# Supplementary note: a nanobody interface on dehydrogenase/reductase 4

The target was dehydrogenase/reductase 4, in a sequence assigned to Bilateria. The binder was a nanobody, and residues are numbered sequentially along each chain as shown.

Target sequence: MWGKLRKLHGGIDILVSNAAVNPFFGNLMDVTEEVWDKILDINVKATALMTKAVVPEMEKRGGGSVVIVASIAAYTPFPGLGPYNVSKTALLGLGKNLAIELAHSNIRVNCLAPGIIKTNFSQVLWMDKAREETLKEAMRIRRLGTPEDCAGIVSFLCSEDASYITGETVTVAGGAPSRL

Starting binder sequence: EVQLVESGGGLVEAGGSLRLSCVASGLTAGILGMAWFRQVPGQEREFVSHILWRSGKTYYADSVKGRFTISRDNAKNAMYLQMNELKPDDTAVYYCAAFALTVDSDGHLVLSDFWGQGTQVTVSS

Predicted complex (target, then binder):
């Protein structure tokens, strides 16, 4: 759904950074140095470097908007996803730091924290219902999210209507637990 | 990885009882729910029962209500299915499933399912 770079208005003035990493699923104490390196490189360092790469073009156009895709895992860590959770937490700090430093260039930087996204259709119709009931109870949500649930807030954060919003994190999680 | 091993299947006369067990190993702290499905060759898998892991709330297919009881033991990471008043129509391979949060190839949090290899239940007339 979301790419790391999106063109609008005939130039590069919007960056939507979404990490596409295949996470480690296991106990945090069993995580290898290689797994740590890969997750931090892809989720955190790559995000910073991609932002760095697009800043000159945004400055030439008189400003821009960066949306960093984090996760509700940054607020409510889930068992088995330790390095992913840490990396998504780090993105919140990255977003705040970039917002401060890029303000002089009229570049706004905000984070999006999506909740649980609907999985692909399963072989068995009842499996989808069992999954859904499990999540509704566990996460206190009325339905699963879709990639489309995030599209509106991204469009808003990148628009003139959000011109006074930078350094913020917006959760799009259907009521799933987030920051205190 | 979550690994699931079913046991307790076998041959039983109609009206009899069996108790199925499913033991989870590997990364079990992330399990949010577990379920039983069954499959007759040539048919799609059929929902039997599921249990929410934290609350213990249970759900049953209409065809098994009152006869089957699902339960869990969080300390042992085990789920059970007590099957009473078995009928020939209950003959199937019974599969254990577990639900946990993972991350897909797009970096999204998703609920994923993990499956056991199945255990055969045969109910004779």
């Amino acid at each position: 759904m979301w790419g790391k770079l999106r063109k609008l208005h005939g130039g590069i003035d919007i960056l939507v950074s979404n990490a596409a990493v295949n996470p480690f699923f296991g106990n945090l104490m069993d995580v290898t140095e290689e797994v740590w390196d890969k997750i931090l490189d892809i989720n955190v360092k790559a995000t910073a470097l991609m932002t760095k790469a697009v800043v000159p073009e945004m400055e030439k156009r008189g400003g821009g908007s960066v949306v960093i895709v984090a996760s509700i895992a940054a607020y409510t860590p889930f068992p088995g996803l330790g390095p992913y959770n840490v990396s998504k937490t780090a993105l919140l700090g990255l977003g705040k730091n970039l917002a401060i430093e890029l303000a002089h260039s009229n570049i706004r930087v905000n984070c999006l924290a999506p909740g649980i996204i609907k999985t692909n259709f399963s072989q068995v119709l009842w499996m989808d219902k069992a999954r859904e009931e499990t999540l509704k109870e566990a996460m206190r949500i009325r339905r699963l999210g879709t990639p489309e649930d995030c599209a509106g807030i991204v469009s808003f954060l990148c628009s003139e209507d959000a011109s006074y919003i930078t350094g913020e994190t917006v959760t799009v999680a259907g009521g799933a637990p987030s920051r205190l | 990885e979550v690994q699931l091993v079913e046991s307790g299947g076998g041959l039983v006369e109609a009206g009899g009882s069996l108790r199925l067990s499913c033991v989870a190993s590997g990364l079990t702290a992330g399990i949010l729910g577990m379920a039983w499905f069954r499959q007759v060759p040539g048919q799609e898998r059929e929902f039997v029962s599921h249990i929410l892991w934290r609350s213990g709330k249970t759900y049953y297919a209409d065809s098994v209500k009152g006869r089957f009881t699902i339960s869990r033991d969080n300390a042992k990471n085990a789920m059970y299915l007590q099957m009473n008043e078995l009928k020939p129509d209950d003959t199937a391979v019974y599969y254990c499933a577990a639900f946990a949060l993972t991350v897909d190839s797009d970096g999204h949090l998703v609920l994923s399912d993990f499956w056991g290899q199945g255990t055969q239940v045969t109910v004779s007339s």

All structures were computed, and every effect on binding was inferred from those models and the confidence in their interfaces; nothing was measured.

## The end of CDR3 and the CDR1 loop

The first design carried D to L at position 113, late in CDR3. With this mutation in place, the binder appeared to match the parent sequence in predicted binding. D113 had packed against target M127 and formed a salt bridge with target R131. L113 kept the M127 contact but could not keep the salt bridge. Packing on M127 may have been enough to offset the lost charge pairing. The parent sequence was retained.

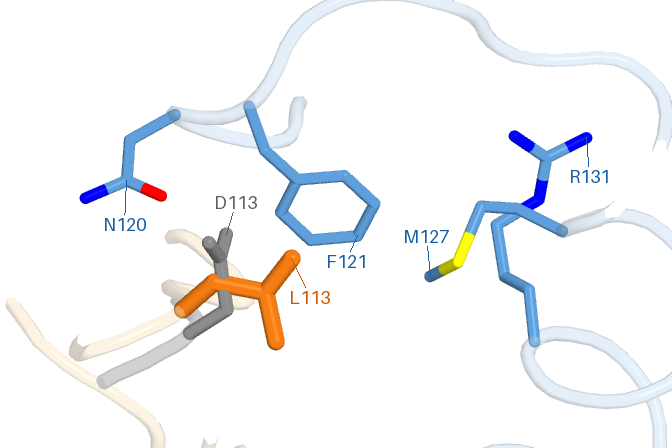
Close-up of D113L with target residues N120, F121, M127 and R131; the old side chain is gray, the new one orange and the target's residues blue. These views use one predicted model apiece and draw its polar contacts as dashes; the discussion ignores those that don't recur across predictions.

The next design carried G to L at position 30, in CDR1. Given this mutation, the binder would likely bind the target no differently. G30 had only grazed target P79, whereas L30 packed against F25, P79 and L81. Elsewhere, binder T102 lost its contact with F25, and D113 lost its salt bridge with R131. The new hydrophobic contacts were probably offset by these losses. The parent sequence again stayed as it was.

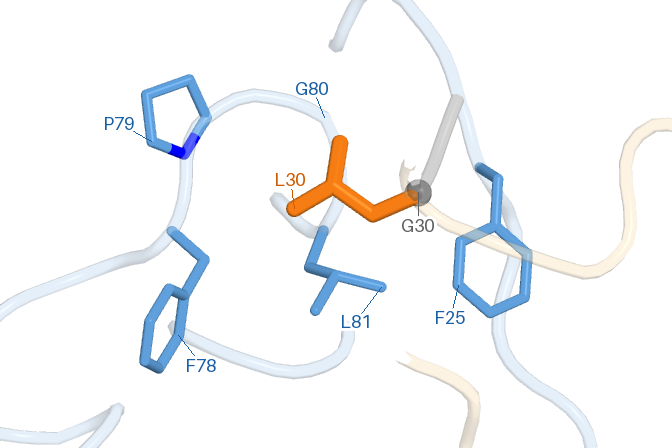
Close-up of G30L, with the old binder laid onto the new pose, showing target residues F25, F78, P79, G80 and L81.

Three mutations were then combined: L to P at position 32 and G to E at position 33, both in CDR1, and T to M at position 102 in CDR3. Their joint effect was predicted to be strongly unfavorable for binding. In the parent sequence, L32 packed on target A138, G33 lay at the edge of T134, and T102 packed on F25. The model of the variant did not place the three new residues reliably against the target, so its contacts cannot explain the result, nor can the blame be divided. None of the three was carried forward.

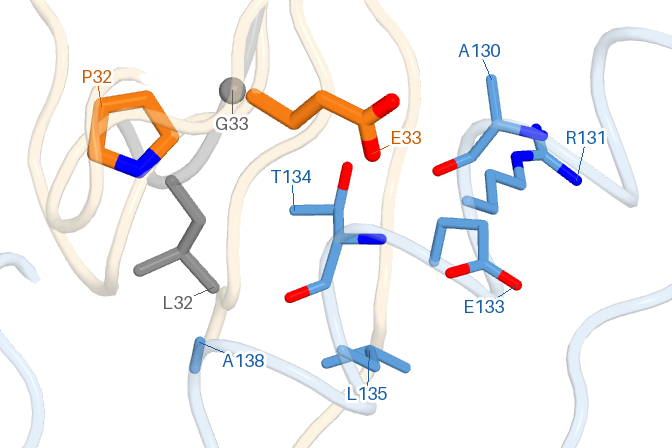
Close-up of L32P and G33E, with the variant laid onto the earlier design's pose, showing target residues A130, R131, E133, T134, L135 and A138.

## The body of CDR3

Two CDR3 mutations came next: L to I at position 101 and D to N at position 113. Together they were expected to strengthen the complex with the target. I101 preserved the packing of L101 on target F78 and I116. N113 made only light contact with M127 and R131, without the salt bridge of D113. Binder L109 also gained a contact with I72. Exchanging one hydrophobic residue for another suits the surface around F78, but the gain cannot be assigned to either mutation. Both entered the parent sequence.

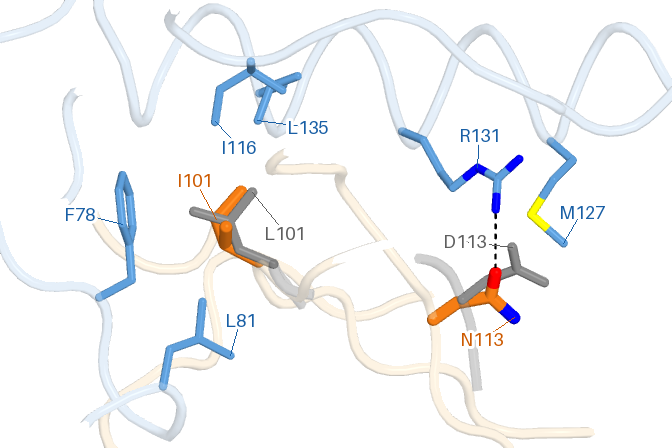
Close-up of L101I and D113N with target residues F78, L81, I116, M127, R131 and L135.

The following design carried L to I at position 109, in the middle of CDR3. With it in place, the binder appeared to underperform the parent sequence by a large margin in predicted binding. L109 had packed on target I72, F78, Y84 and I116, and its backbone had hydrogen-bonded with the backbone of I117. I109 lost the I72 contact and that hydrogen bond, while neighboring I101 lost I116. Leucine and isoleucine are equally large and similarly hydrophobic, so side-chain shape probably mattered here. L109 was kept.

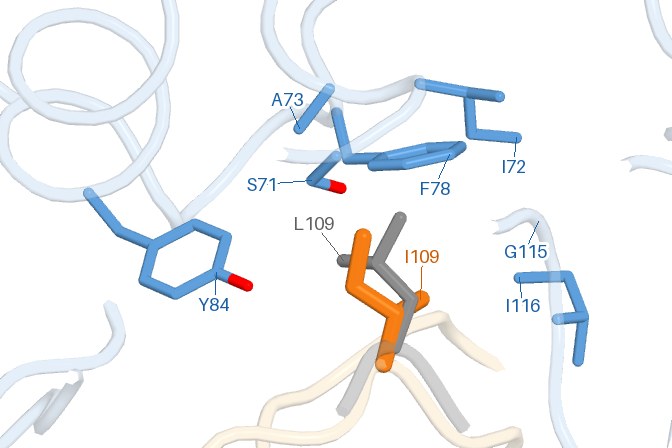
Close-up of L109I with target residues S71, I72, A73, F78, Y84, G115 and I116.

Position 99, also in CDR3, was changed from F to I. Given this mutation, the binder would likely bind the target no differently. F99 had packed on target M127, A130, R131 and T134; I99 packed on W126 instead. Around it, binder F37 exchanged M127 for L125 and W126, and F47 gained M127, while W115 lost M127. These rearranged hydrophobic contacts may have compensated for the smaller side chain. F99 remained in the parent sequence.

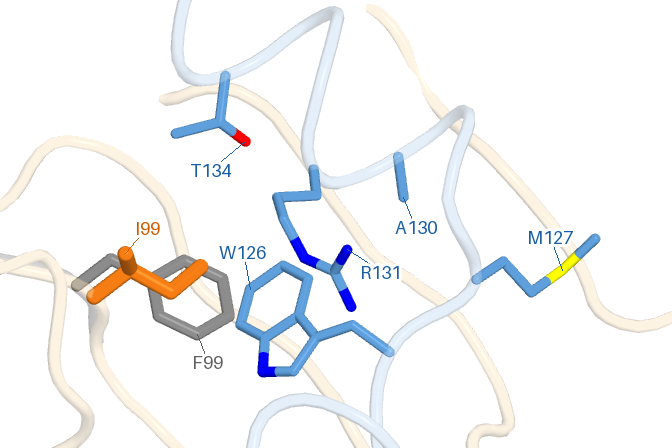
Close-up of F99I with target residues W126, M127, A130, R131 and T134.

The next design carried L to E at position 111, further along CDR3. Its effect was predicted to be strongly unfavorable for binding. L111 had packed on target R131, T134 and L135. E111 gained a salt bridge with R131, a backbone hydrogen bond to T119 and packing on L144, but lost T134 and L135. At a distance, binder S55 lost its backbone hydrogen bond to E137. A charged side chain probably suited this partly hydrophobic site poorly, despite its pairing with R131. L111 was kept.

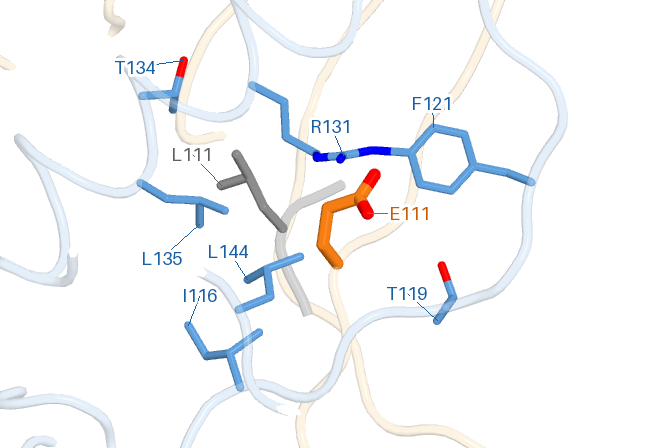
Close-up of L111E with target residues I116, T119, F121, R131, T134, L135 and L144.

## Where CDR1 meets CDR3

At position 32, in CDR1, L was changed to Y. This mutation was expected to leave the complex with the target unchanged. L32 had packed on target T134 and A138, and Y32 kept only A138. Binder I101 also lost I116, and L109 lost its backbone hydrogen bond with I117. These losses alone would suggest a weaker complex, so the contacts do not explain the neutral prediction. The parent sequence retained L32.

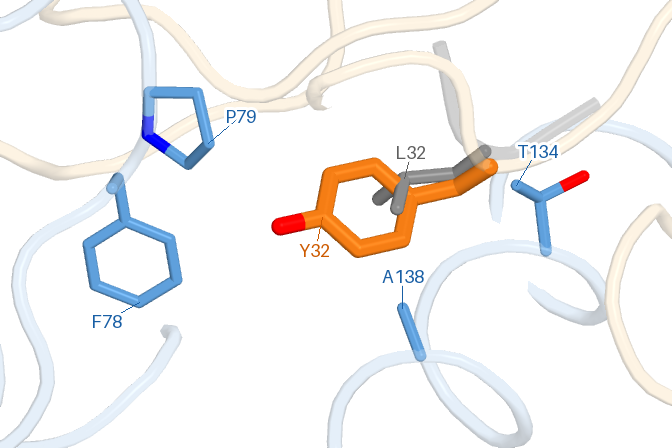
Close-up of L32Y with target residues F78, P79, T134 and A138.

L to Y at position 32 was then tried again, now alongside V to T at position 110 and L to P at position 111 in CDR3. With all three in place, the binder appeared to outbind the parent sequence in the predictions. Y32 hydrogen-bonded to the backbone of target R131 and packed on T134 and L135. V110 had packed on T119; T110 instead hydrogen-bonded to the backbone of I117. P111 kept R131 and L135, gave up T134, and added I116 and L144. The polar and nonpolar replacements plausibly matched their different surroundings, but their shares of the gain cannot be separated. All three were carried forward.

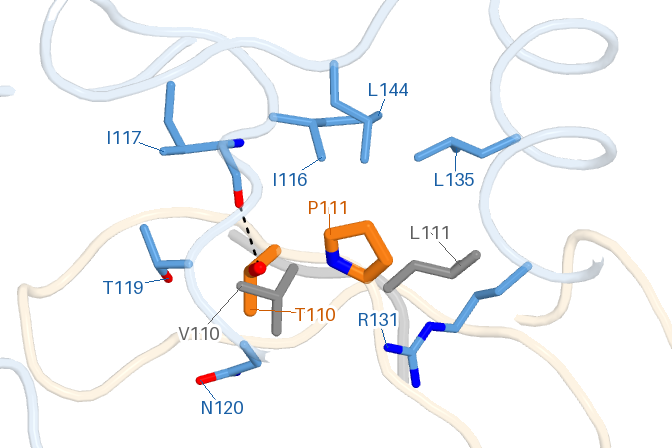
Close-up of L111P and V110T with target residues I116, I117, T119, N120, R131, L135 and L144.

## CDR2 and the polar contacts of CDR3

In CDR2, position 54 was changed from R to L. Given this mutation, the binder would likely bind the target better. R54 had packed on target E137 and R140, and its side chain had hydrogen-bonded to the backbone of A138. L54 kept the packing on E137 and the backbone hydrogen bond to that residue, but lost the others. Removing a positive charge close to R140, which is also positive, may have outweighed those losses. L54 joined the parent sequence.

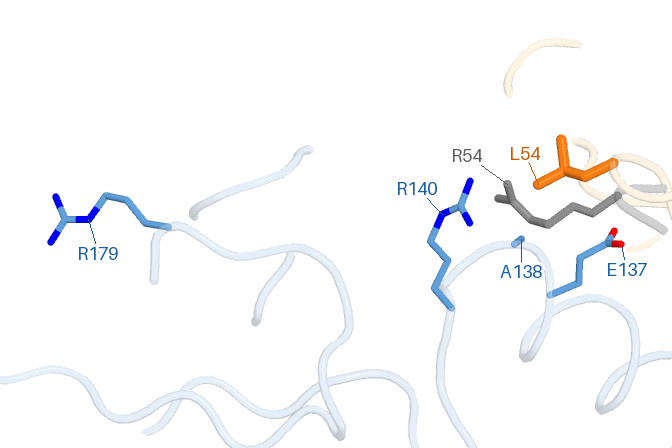
Close-up of R54L with target residues E137, A138, R140 and R179.

Two CDR3 positions changed next: T to V at position 110 and N to D at position 113. Their joint effect was predicted to be strongly unfavorable for binding. T110 had hydrogen-bonded to the backbone of target I117, T119 and N120, and to the side chain of T119. V110 made only slight contact there. N113 had packed on M127 and R131 and hydrogen-bonded to R131; D113 kept R131 through a salt bridge. Valine cannot replace threonine's side-chain hydrogen bonds, a likely contributor, although the two mutations were not separated. Neither was adopted.

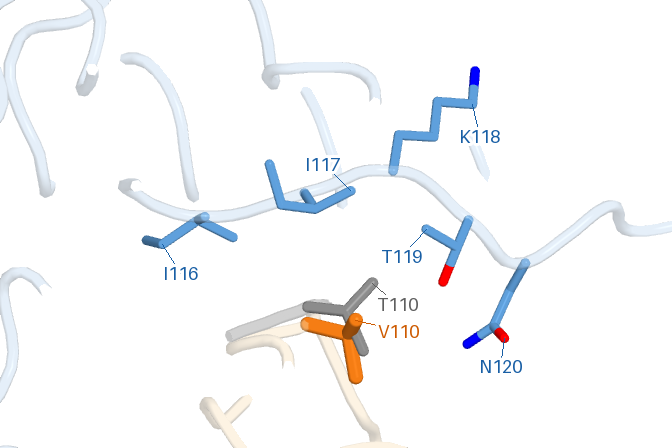
Close-up of T110V with target residues I116, I117, K118, T119 and N120.

In CDR2, S was changed to K at position 55. This mutation was expected to weaken the complex with the target considerably. S55 had hydrogen-bonded to target E137 through both its backbone and its side chain. K55 held no lasting contact with the target, and binder T110 lost its hydrogen bonds to T119. Although lysine's charge is opposite to that of E137, its much larger side chain may not have fitted where serine did. S55 was retained.

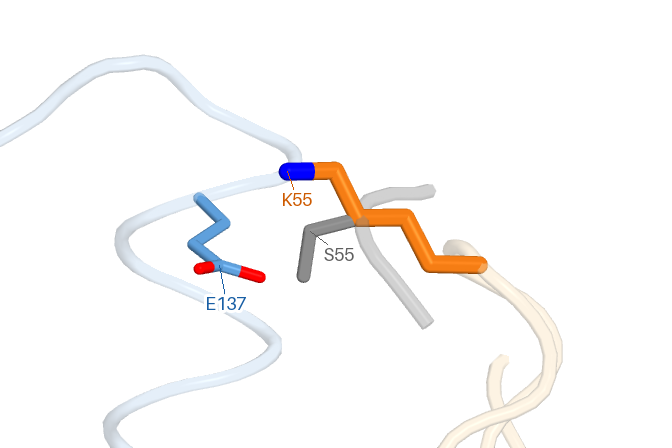
Close-up of S55K with target residue E137.

Position 106, in CDR3, was changed from D to I. With this mutation in place, the binder appeared to outbind the parent sequence in the predictions. D106 had used its backbone to hydrogen-bond to target S17. I106 kept that bond and packed on M1, while binder V103 lost a contact with N22. A hydrophobic side chain probably suited M1 better than a charged one. I106 was carried forward.

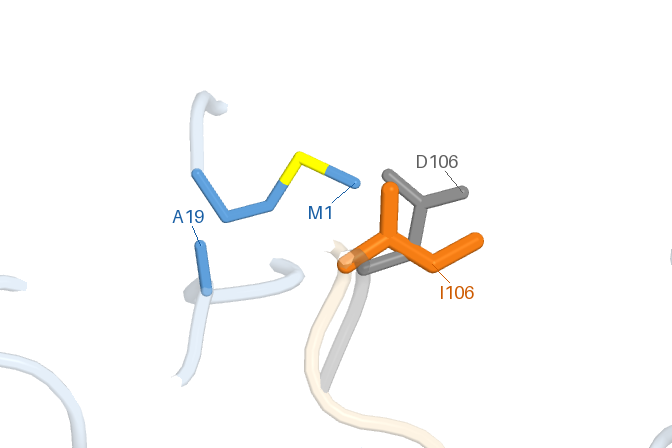
Close-up of D106I with target residues M1 and A19.

## CDR1 and CDR2 at the edges of the site

Two mutations were combined here: L to E at position 27 in CDR1 and Y to D at position 59 in CDR2. Given both, the binder would likely bind the target far worse. E27 kept the packing of L27 on target F25, G26 and G80 and added a hydrogen bond to the backbone of N27. Y59 had barely reached W126 and E133; D59 reached neither. Binder A29 lost P79, and F37 lost V124. These contacts do not account for so large a drop, and the two mutations cannot be told apart. Both were left out.

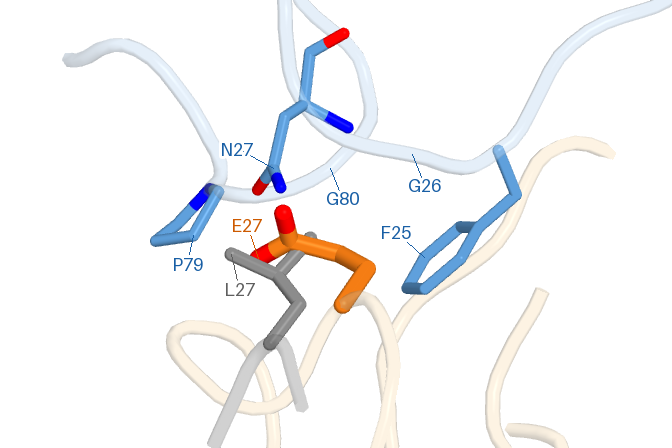
Close-up of L27E with target residues F25, G26, N27, P79 and G80.

Another design combined L to P at position 54 and S to Y at position 55 in CDR2 with I to V at position 101 in CDR3. Their joint effect was predicted to be strongly unfavorable for binding. L54 and S55 had both hydrogen-bonded to target E137, and L54 had packed on it; P54 and Y55 held no stable contact with the target. V101 still packed on F78, I116 and L135. Losing the polar contacts at E137 probably contributed, but no single mutation can be blamed. The parent sequence was unchanged.

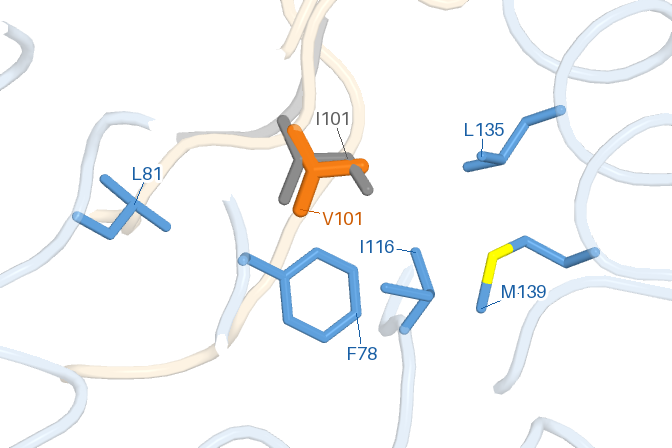
Close-up of I101V with target residues F78, L81, I116, L135 and M139.

## The assembled complex

The best design overall was therefore the parent sequence that gained I106. It differed from the start by Y32, L54, I101, I106, T110, P111 and N113, and was predicted to bind far better than the starting binder, with a confidently modelled interface.

Final binder sequence: EVQLVESGGGLVEAGGSLRLSCVASGLTAGIYGMAWFRQVPGQEREFVSHILWLSGKTYYADSVKGRFTISRDNAKNAMYLQMNELKPDDTAVYYCAAFAITVDSIGHLTPSNFWGQGTQVTVSS

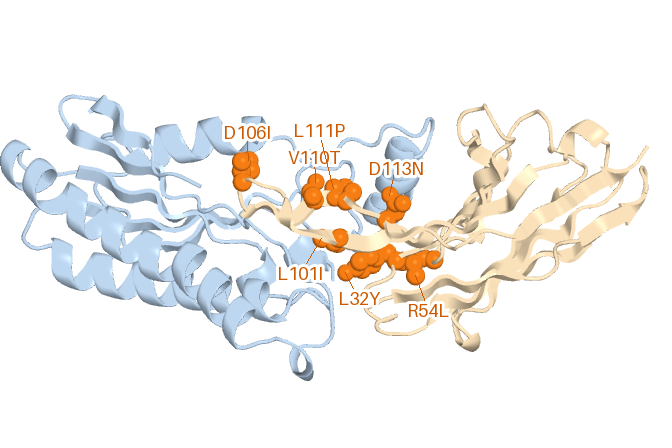
The whole final complex, with the target pale blue, the binder pale orange and the side chains that differ from the start shown as orange spheres.

## What this target wants from a binder

The predictions favor a hydrophobic CDR3 core. Leucine at 109 belongs against target I72, F78, Y84 and I116, and even isoleucine was predicted to be costly. Isoleucine at 101 suits F78, I116 and L135; valine was tried only in company. Position 111 favors a nonpolar residue near L135 and L144, and glutamate should be avoided. Isoleucine at 106 is favored beside M1.

Polar contacts matter at the rim. Threonine at 110 can hydrogen-bond around I117, T119 and N120, though its value was never isolated. In CDR2, serine at 55 should be kept for E137 and lysine avoided, while leucine at 54 is preferred to arginine near R140.

Other positions looked more tolerant. Leucine and tyrosine at 32, phenylalanine and isoleucine at 99, and glycine and leucine at 30 were each predicted to be nearly equivalent when exchanged alone. At 113, the salt bridge with R131 appeared dispensable in the starting binder. Acidic residues at 27 and 59 are best avoided together, since their separate effects remain unknown.